Reshaping a nanobody against a Myxococcus HicB family protein

We begin with a nanobody of 118 residues, lying along a helix of its target, a HicB family protein from Myxococcus. Nothing here has been tested at the bench: the structures and every effect on binding come from computation.

The target sequence: MNCTRRPQLFFKSTPGGPLGWRTTIRAEGLPEVKEDGRNSDEAKTLAYASLQRLVDASEAQGKPLDIEDFDIYVVDDDAEGAQ

The starting nanobody: QVQLVESGGGLVQAGGSLRLSCAASGSVSIIDVMGWYRQAPGKERELVAAIPLGSDSTYYADSVKGRFTISRDNAKNTVYLQMNSLKPEDTAVYYCAALSFRSLKTYWGQGTQVTVSS

Structure prediction before any mutation:
Amino acid sequence: MNCTRRPQLFFKSTPGGPLGWRTTIRAEGLPEVKEDGRNSDEAKTLAYASLQRLVDASEAQGKPLDIEDFDIYVVDDDAEGAQ
Amino acid sequence: QVQLVESGGGLVQAGGSLRLSCAASGSVSIIDVMGWYRQAPGKERELVAAIPLGSDSTYYADSVKGRFTISRDNAKNTVYLQMNSLKPEDTAVYYCAALSFRSLKTYWGQGTQVTVSS
């Protein structure tokens, strides 16, 4: 029996997709978020907005989520060190 | 910590205009994007407009394109939302938001009510 462990969130922002950049967020307990943008900032911003909608919907169903409770794993090709 | 203070909401007749302001203070260097969300009673909070602080690439929801304009004043760490041709369906609490992609953290203002009477 697993007692308590922090849920996991995987954030990935990479070149690709029909608009040039794609950001995906897979968070335990939520549907996958996938958003495309003309650039990295747009794809990330839209993914953040979709994640916020899912968090808000969960809270409205009596299942509040706090992203700060997640262990967060990031792949971001536009971040420091991406080539 | 980032603090956001909105102003400029109010009551306006359909077809009118309002300009919202949001000033950021505190650890502003961590902010990647500033923008505006809105939430009407019984509806999900939705992204209305966003502007990255490092580029001129703005985003608008389809429902506001051509009517709303987001802009920024980096010297004052402030963003503005010019809302023209307002419609009753624009009625909502408007929240300023600041996003930090690195931490996946969103900072919220207290919200300002915008009411558009028909």

Residues are numbered sequentially along each chain, without an antibody numbering scheme. The binder's CDR3 loop gathers around target Tyr48, which meets Leu99, Ser100, Phe101, Leu104 and Lys105. From CDR2, Pro52, Ser57 and Tyr59 reach the start of the helix and the loop before it. The framework joins in too: binder Leu47 rests on target Ala49, binder Trp108 on target Gln52, and binder Arg45 pairs with target Asp56. Each step changes the binder and is compared with the best design so far.

Step 1. We try F101L in CDR3, where the phenylalanine lies against target Asp41, Lys44 and Tyr48. The change is predicted to impair binding severely, and we keep the starting design. No reliable pose emerges. Leucine is also hydrophobic, but probably cannot cover this stretch of helix as a broad, flat ring does.

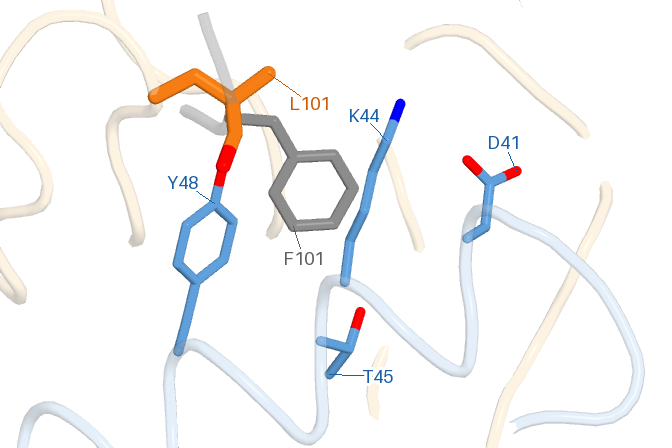
F101L beside target Asp41, Lys44, Thr45 and Tyr48, with the old side chain gray, the new one orange and target residues blue. Each close-up shows one of several predicted models, with close polar atoms joined by dashes; the text goes by what most predictions agree on, which may be fewer bonds.

Step 2. D56G removes a CDR2 side chain that has no lasting contact with the target. Predicted affinity is essentially unchanged, so the aspartate stays. Glycine makes no contact either, and although nearby interactions rearrange, this position seems to contribute little.

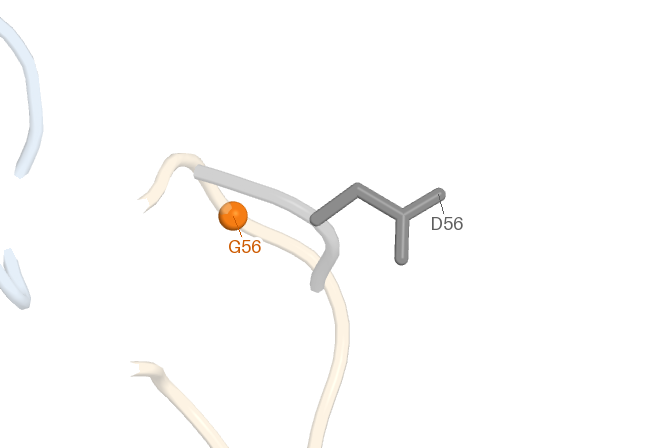
D56G, with the old binder laid onto the new pose and no target residue close enough to draw.

Step 3. P52R replaces the CDR2 proline that sits against target Asp41. The variant is predicted to bind worse and is set aside. Arginine might seem a natural partner for aspartate, yet the complex has no dependable pose. Perhaps a long, flexible, charged chain fits this spot poorly.

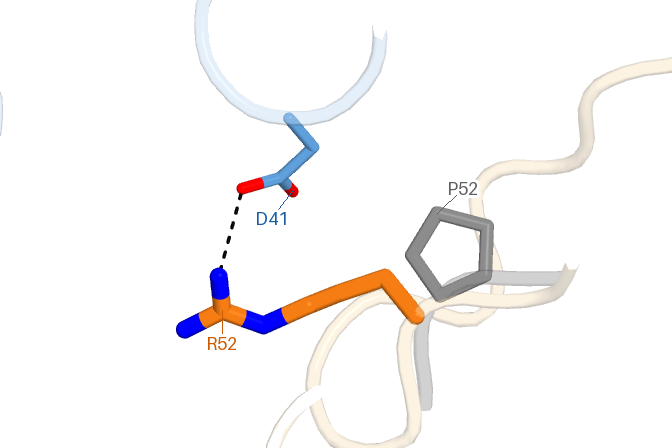
P52R next to target Asp41.

Step 4. L99P alters a CDR3 leucine that leans on target Tyr48. The modelled interaction gets much weaker, and we keep leucine. The binder finds no convincing placement. Proline restricts the backbone and lacks an amide hydrogen, so it may distort the base of the loop.

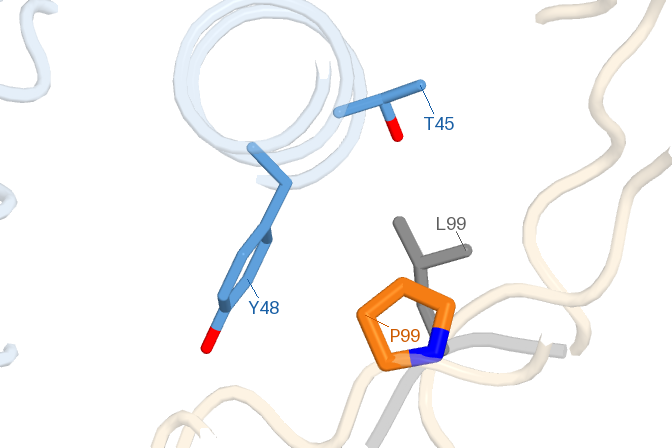
L99P with target Thr45 and Tyr48.

Step 5. Consider K105N in CDR3. The lysine forms a salt bridge with target Glu68 and a backbone-mediated hydrogen bond with target Tyr48. Predicted binding holds about level, and lysine stays. Asparagine only grazes Tyr48, while binder Thr58 gains a hydrogen bond to target Arg38 and binder Leu99 meets target Thr45. The salt bridge may be worth little, or these gains may offset its loss.

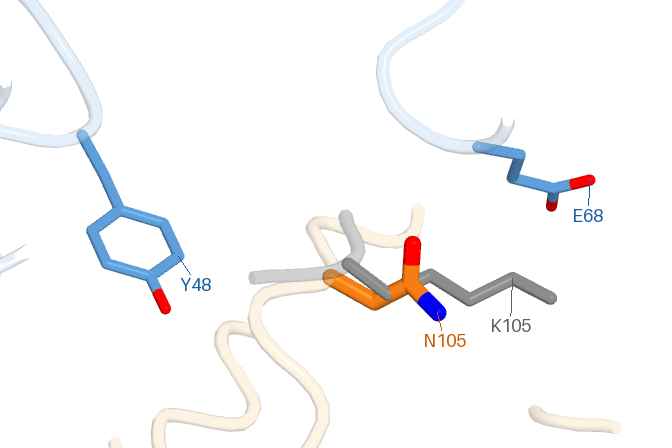
K105N with target Tyr48 and Glu68.

Step 6. P52K returns to the proline resting on target Asp41. Predicted affinity falls, so proline remains. Lysine touches Asp41 without forming a salt bridge; binder Ser57 loses its hydrogen bond to target Asn39, and binder Tyr59 picks up target Glu42. With the arginine result, this suggests that an acidic neighbour is not reason enough to add positive charge.

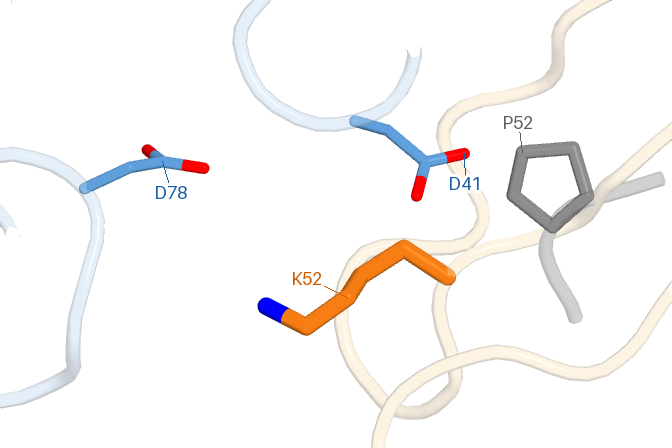
P52K with target Asp41 and Asp78.

Step 7. L99Y+S100D+S103Y changes CDR3 in three places. Leu99 rests on target Tyr48, Ser100 has a backbone hydrogen bond with it, and Ser103 brushes target Tyr48 and Ile72. The modelled interaction is about as strong as before, and we adopt none of them. Tyr99 covers target Thr45 as well as Tyr48, Asp100 makes no stable contact, and Tyr103 just skims Ile72. Gains and losses may cancel.

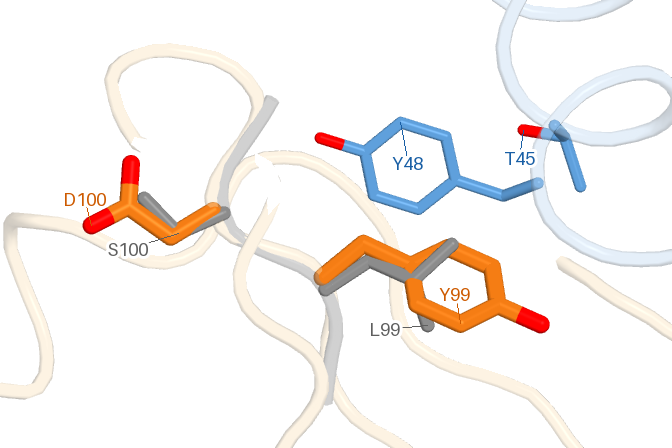
L99Y and S100D with target Thr45 and Tyr48.

Step 8. L104F changes the CDR3 leucine nestled among target Leu9, Phe11, Tyr48 and Ile72, which also has a backbone hydrogen bond with Tyr48. This is predicted to improve binding, and it becomes the best design so far. Phenylalanine contacts target Phe11, Tyr48, Ile72 and Val74, and binder Phe101 now makes a backbone hydrogen bond with Tyr48. The larger ring probably fills this hydrophobic pocket between helix and strands more completely.

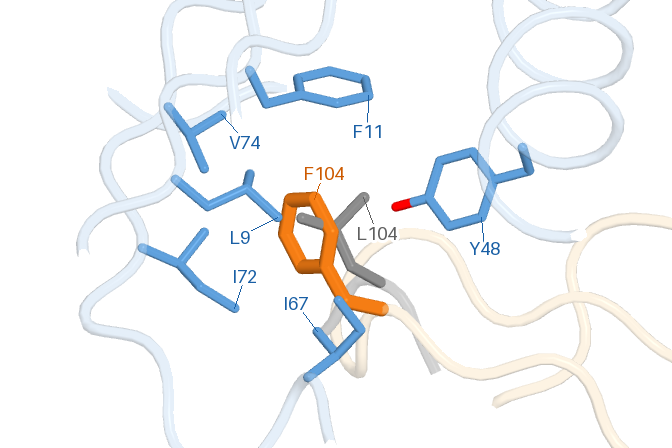
L104F among target Leu9, Phe11, Tyr48, Ile67, Ile72 and Val74.

Step 9. F104D puts an acid in place of that ring, amid target Phe11, Tyr48, Ile72 and Val74. Predicted affinity falls sharply, and Phe104 stays. No trustworthy pose remains. Burying a carboxylate among nonpolar side chains means stripping away its water with little in return, which is the likely cost.

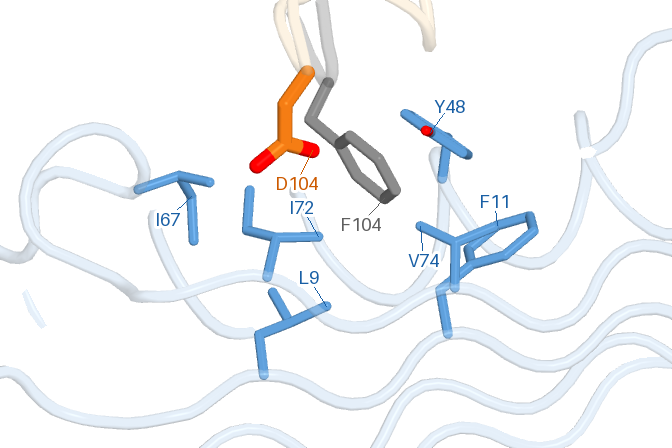
F104D laid onto the earlier pose, with target Leu9, Phe11, Tyr48, Ile67, Ile72 and Val74.

Step 10. A50Q enlarges a CDR2 alanine that lightly touches target Thr45. The design is predicted to bind far worse, so we keep alanine. The pose becomes uncertain. A light contact need not mean spare room, and glutamine may crowd the target helix or the binder's own side chains.

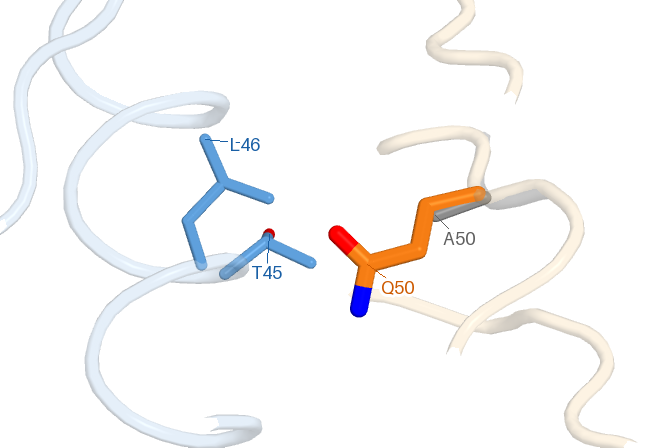
A50Q laid onto the earlier pose, near target Thr45 and Leu46.

Step 11. Now D32K+V33A+T106S. In CDR1, Asp32 has no regular target partner and Val33 grazes target Thr45; in CDR3, Thr106 grazes target Tyr48 and Gln52. The modelled interaction gets far weaker, and all three are dropped. There is no reliable pose to inspect. Such faint original contacts do not explain the loss, and we cannot single out one change.

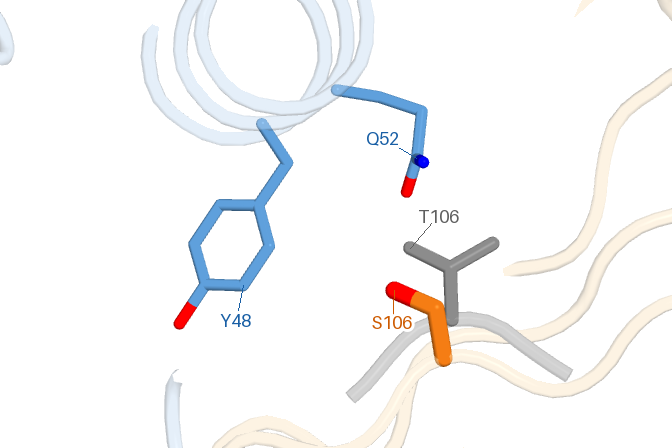
T106S laid onto the earlier pose, near target Tyr48 and Gln52.

Step 12. D32N+S100E+T106Q again involves Asp32, which has no steady partner, and Thr106, at the edge of target Tyr48 and Gln52. Ser100 by now only brushes Tyr48. The combination is predicted to impair binding greatly and is discarded. Again no pose is convincing. This set and the previous one both remove Asp32, which might support the binder's loops, but both also alter Thr106, so the cause stays open.

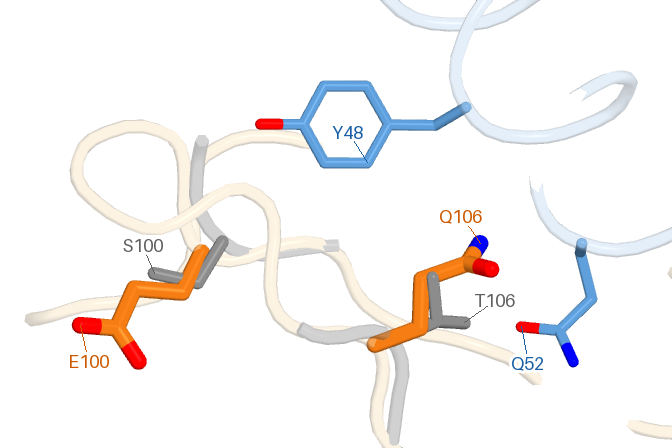
T106Q and S100E laid onto the earlier pose, near target Tyr48 and Gln52.

Step 13. We revisit F101L, now with Phe104 in place. Here Phe101 lies on target Lys44 and Tyr48, with a backbone hydrogen bond to the latter. Predicted affinity falls steeply, and the ring is retained. Once more the binder has no settled placement, so a fuller pocket at 104 apparently cannot make up for losing this aromatic.

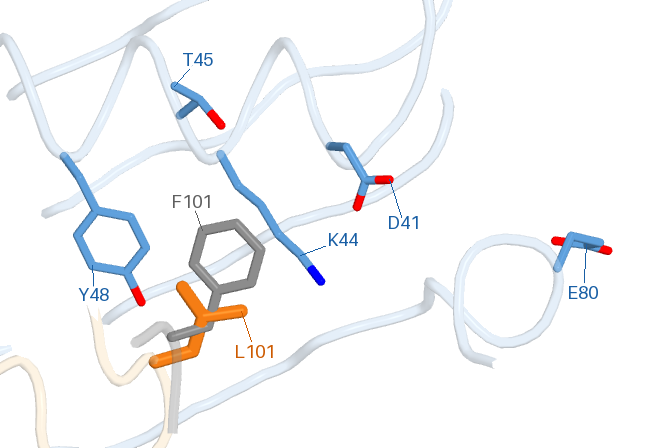
F101L with target Asp41, Lys44, Thr45, Tyr48 and Glu80.

Step 14. P52F brings an aromatic to the CDR2 site where proline touches target Asp41. The modelled interaction gets stronger, giving us a new best design so far. Phe52 spreads across target Asp41, Glu42 and Thr45. Binder Glu44 gains a salt bridge with target Arg53, while binder Leu47 leaves target Ala49 and binder Ser57 loses target Asn39. A rigid, uncharged ring probably covers this end of the helix better than proline, arginine or lysine can.

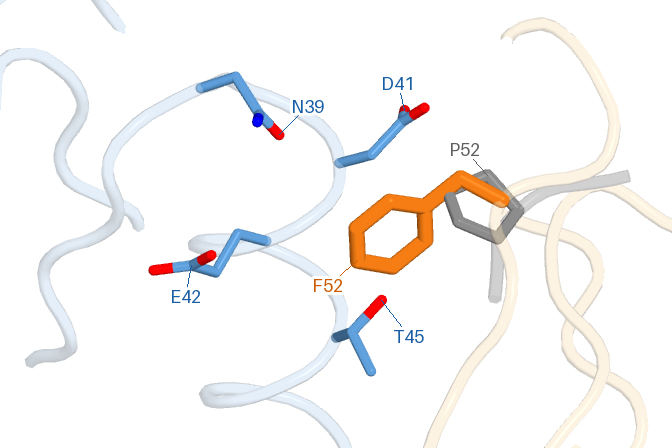
P52F with target Asn39, Asp41, Glu42 and Thr45.

Step 15. Next comes L99H+S100G+R102F in CDR3. Leu99 lies against target Thr45 and Tyr48, Ser100 skims Tyr48, and Arg102 has no persistent contact. The variant is predicted to bind much worse, and we leave it behind. His99 keeps only Tyr48, Gly100 still skims it, and Phe102 reaches target Val74. Meanwhile binder Phe104 loses target Leu51 and Ile67, contacts it has in the best design so far. Together the changes may unseat that ring.

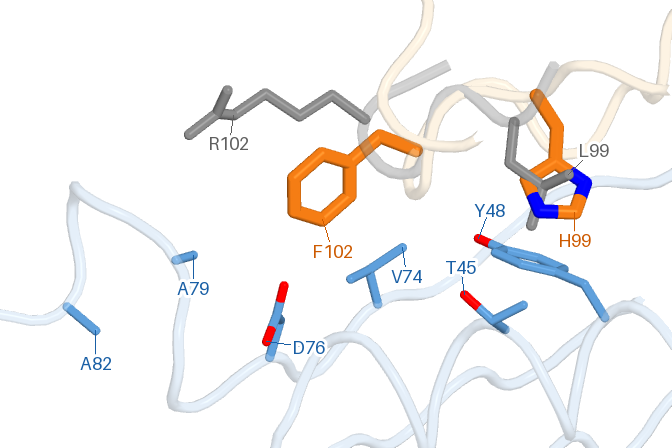
L99H and R102F with target Thr45, Tyr48, Val74, Asp76, Ala79 and Ala82.

Step 16. T106Q now appears alone, at a threonine just in reach of target Tyr48. Predicted affinity hardly moves, and threonine stays. Glutamine makes the same marginal contact. This hints that the other changes drove the loss in step 12, although the surrounding design has since changed.

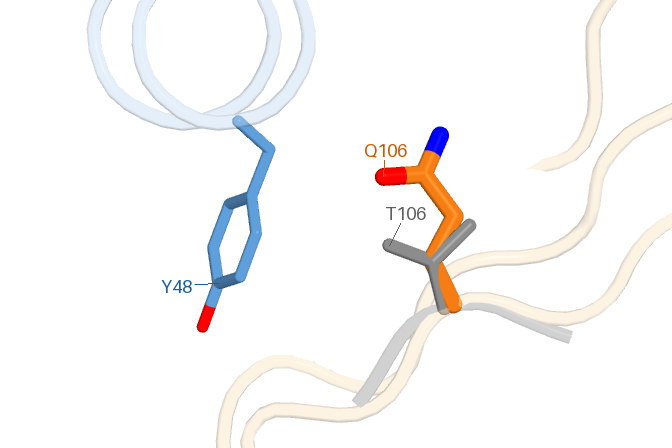
T106Q next to target Tyr48.

Step 17. V28I+M34I+S103R combines two CDR1 changes with one in CDR3, at residues that currently make no sustained target contact. The set is predicted to improve binding, and all three enter the best design so far. The new side chains make no sustained contact either, so the interface offers no explanation. Loop shape could be involved, but no single change can take the credit.

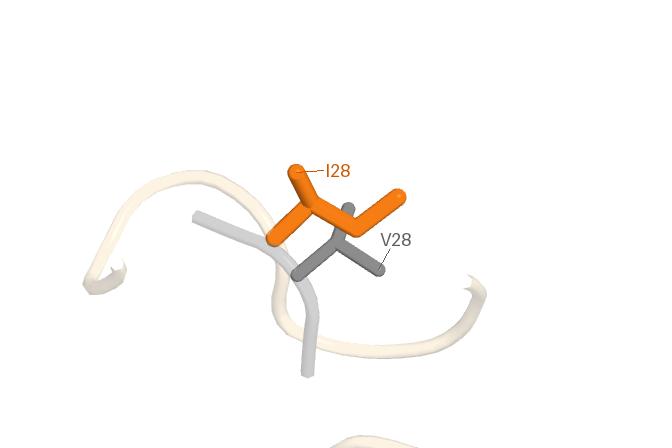
V28I, with no target residue close enough to draw.

Step 18. F104I replaces the ring now enclosed by target Leu9, Phe11, Tyr48, Leu51, Ile67 and Ile72. The modelled interaction gets dramatically weaker, so we keep phenylalanine. Isoleucine holds on to Phe11, Tyr48 and Ile72 but loses Leu9, Leu51 and Ile67. Hydrophobicity alone seems insufficient: like the original leucine, it probably leaves part of the pocket unfilled.

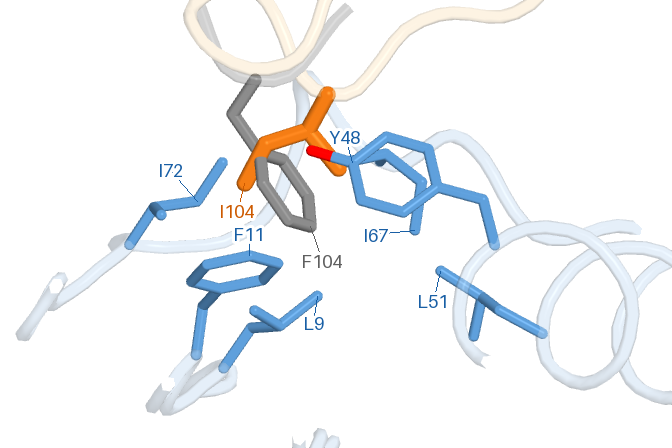
F104I among target Leu9, Phe11, Tyr48, Leu51, Ile67 and Ile72.

Step 19. L99D puts an acid where leucine rests on target Thr45 and Tyr48. Predicted affinity rises, and we keep the change. Aspartate stays against Tyr48, loses Thr45 and gains no salt bridge, so the contacts do not account for the improvement. A short polar side chain may suit the shape of the loop, but that is conjecture.

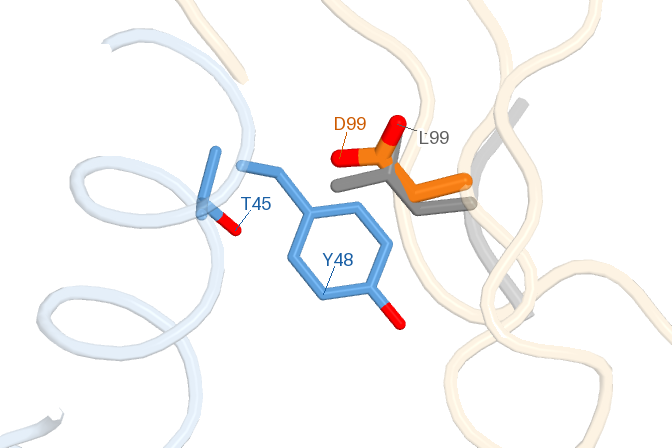
L99D with target Thr45 and Tyr48.

The best design overall carries V28I+M34I+P52F+L99D+S103R+L104F. It has a confidently modelled interface and is predicted to bind far better than the start.

Its sequence: QVQLVESGGGLVQAGGSLRLSCAASGSISIIDVIGWYRQAPGKERELVAAIFLGSDSTYYADSVKGRFTISRDNAKNTVYLQMNSLKPEDTAVYYCAADSFRRFKTYWGQGTQVTVSS

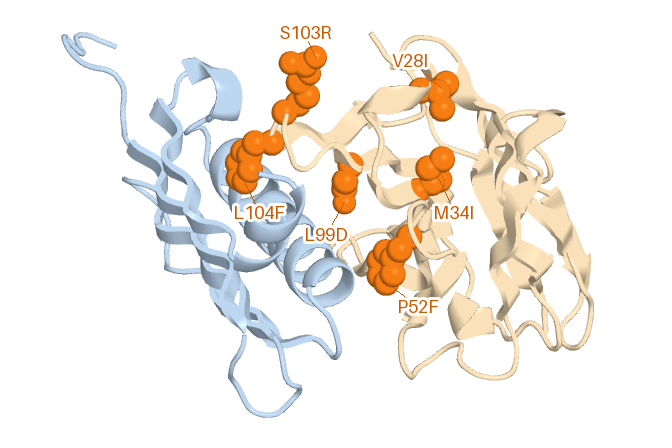
The final complex, with the target pale blue, the binder pale orange and side chains that differ from the start as orange spheres.

So what does this target want? The predictions favor aromatic rings at three binder positions. Phe104 fills the pocket of target Leu9, Phe11, Tyr48, Leu51, Ile67 and Ile72. Phe101 lies along target Asp41, Lys44 and Tyr48, and Phe52 covers target Asp41 and Glu42. Beside target Tyr48, they favor aspartate over leucine at binder position 99, for reasons that remain unclear.

Around this core, binder Tyr59 meets target Glu42 and Leu46. Framework Tyr37, Glu44, Arg45 and Trp108 meet target Ala49, Arg53, Asp56 and Gln52 respectively, though none of these binder residues was varied. Binder Lys105 pairs with target Glu68, but appears replaceable, as do binder Asp56 and Thr106.

The predictions argue against smaller aliphatic side chains at binder positions 101 and 104, an acid at 104, long positive side chains at 52, proline at 99 and glutamine in place of the small Ala50. Above all, they favor keeping the rings around target Tyr48 well seated.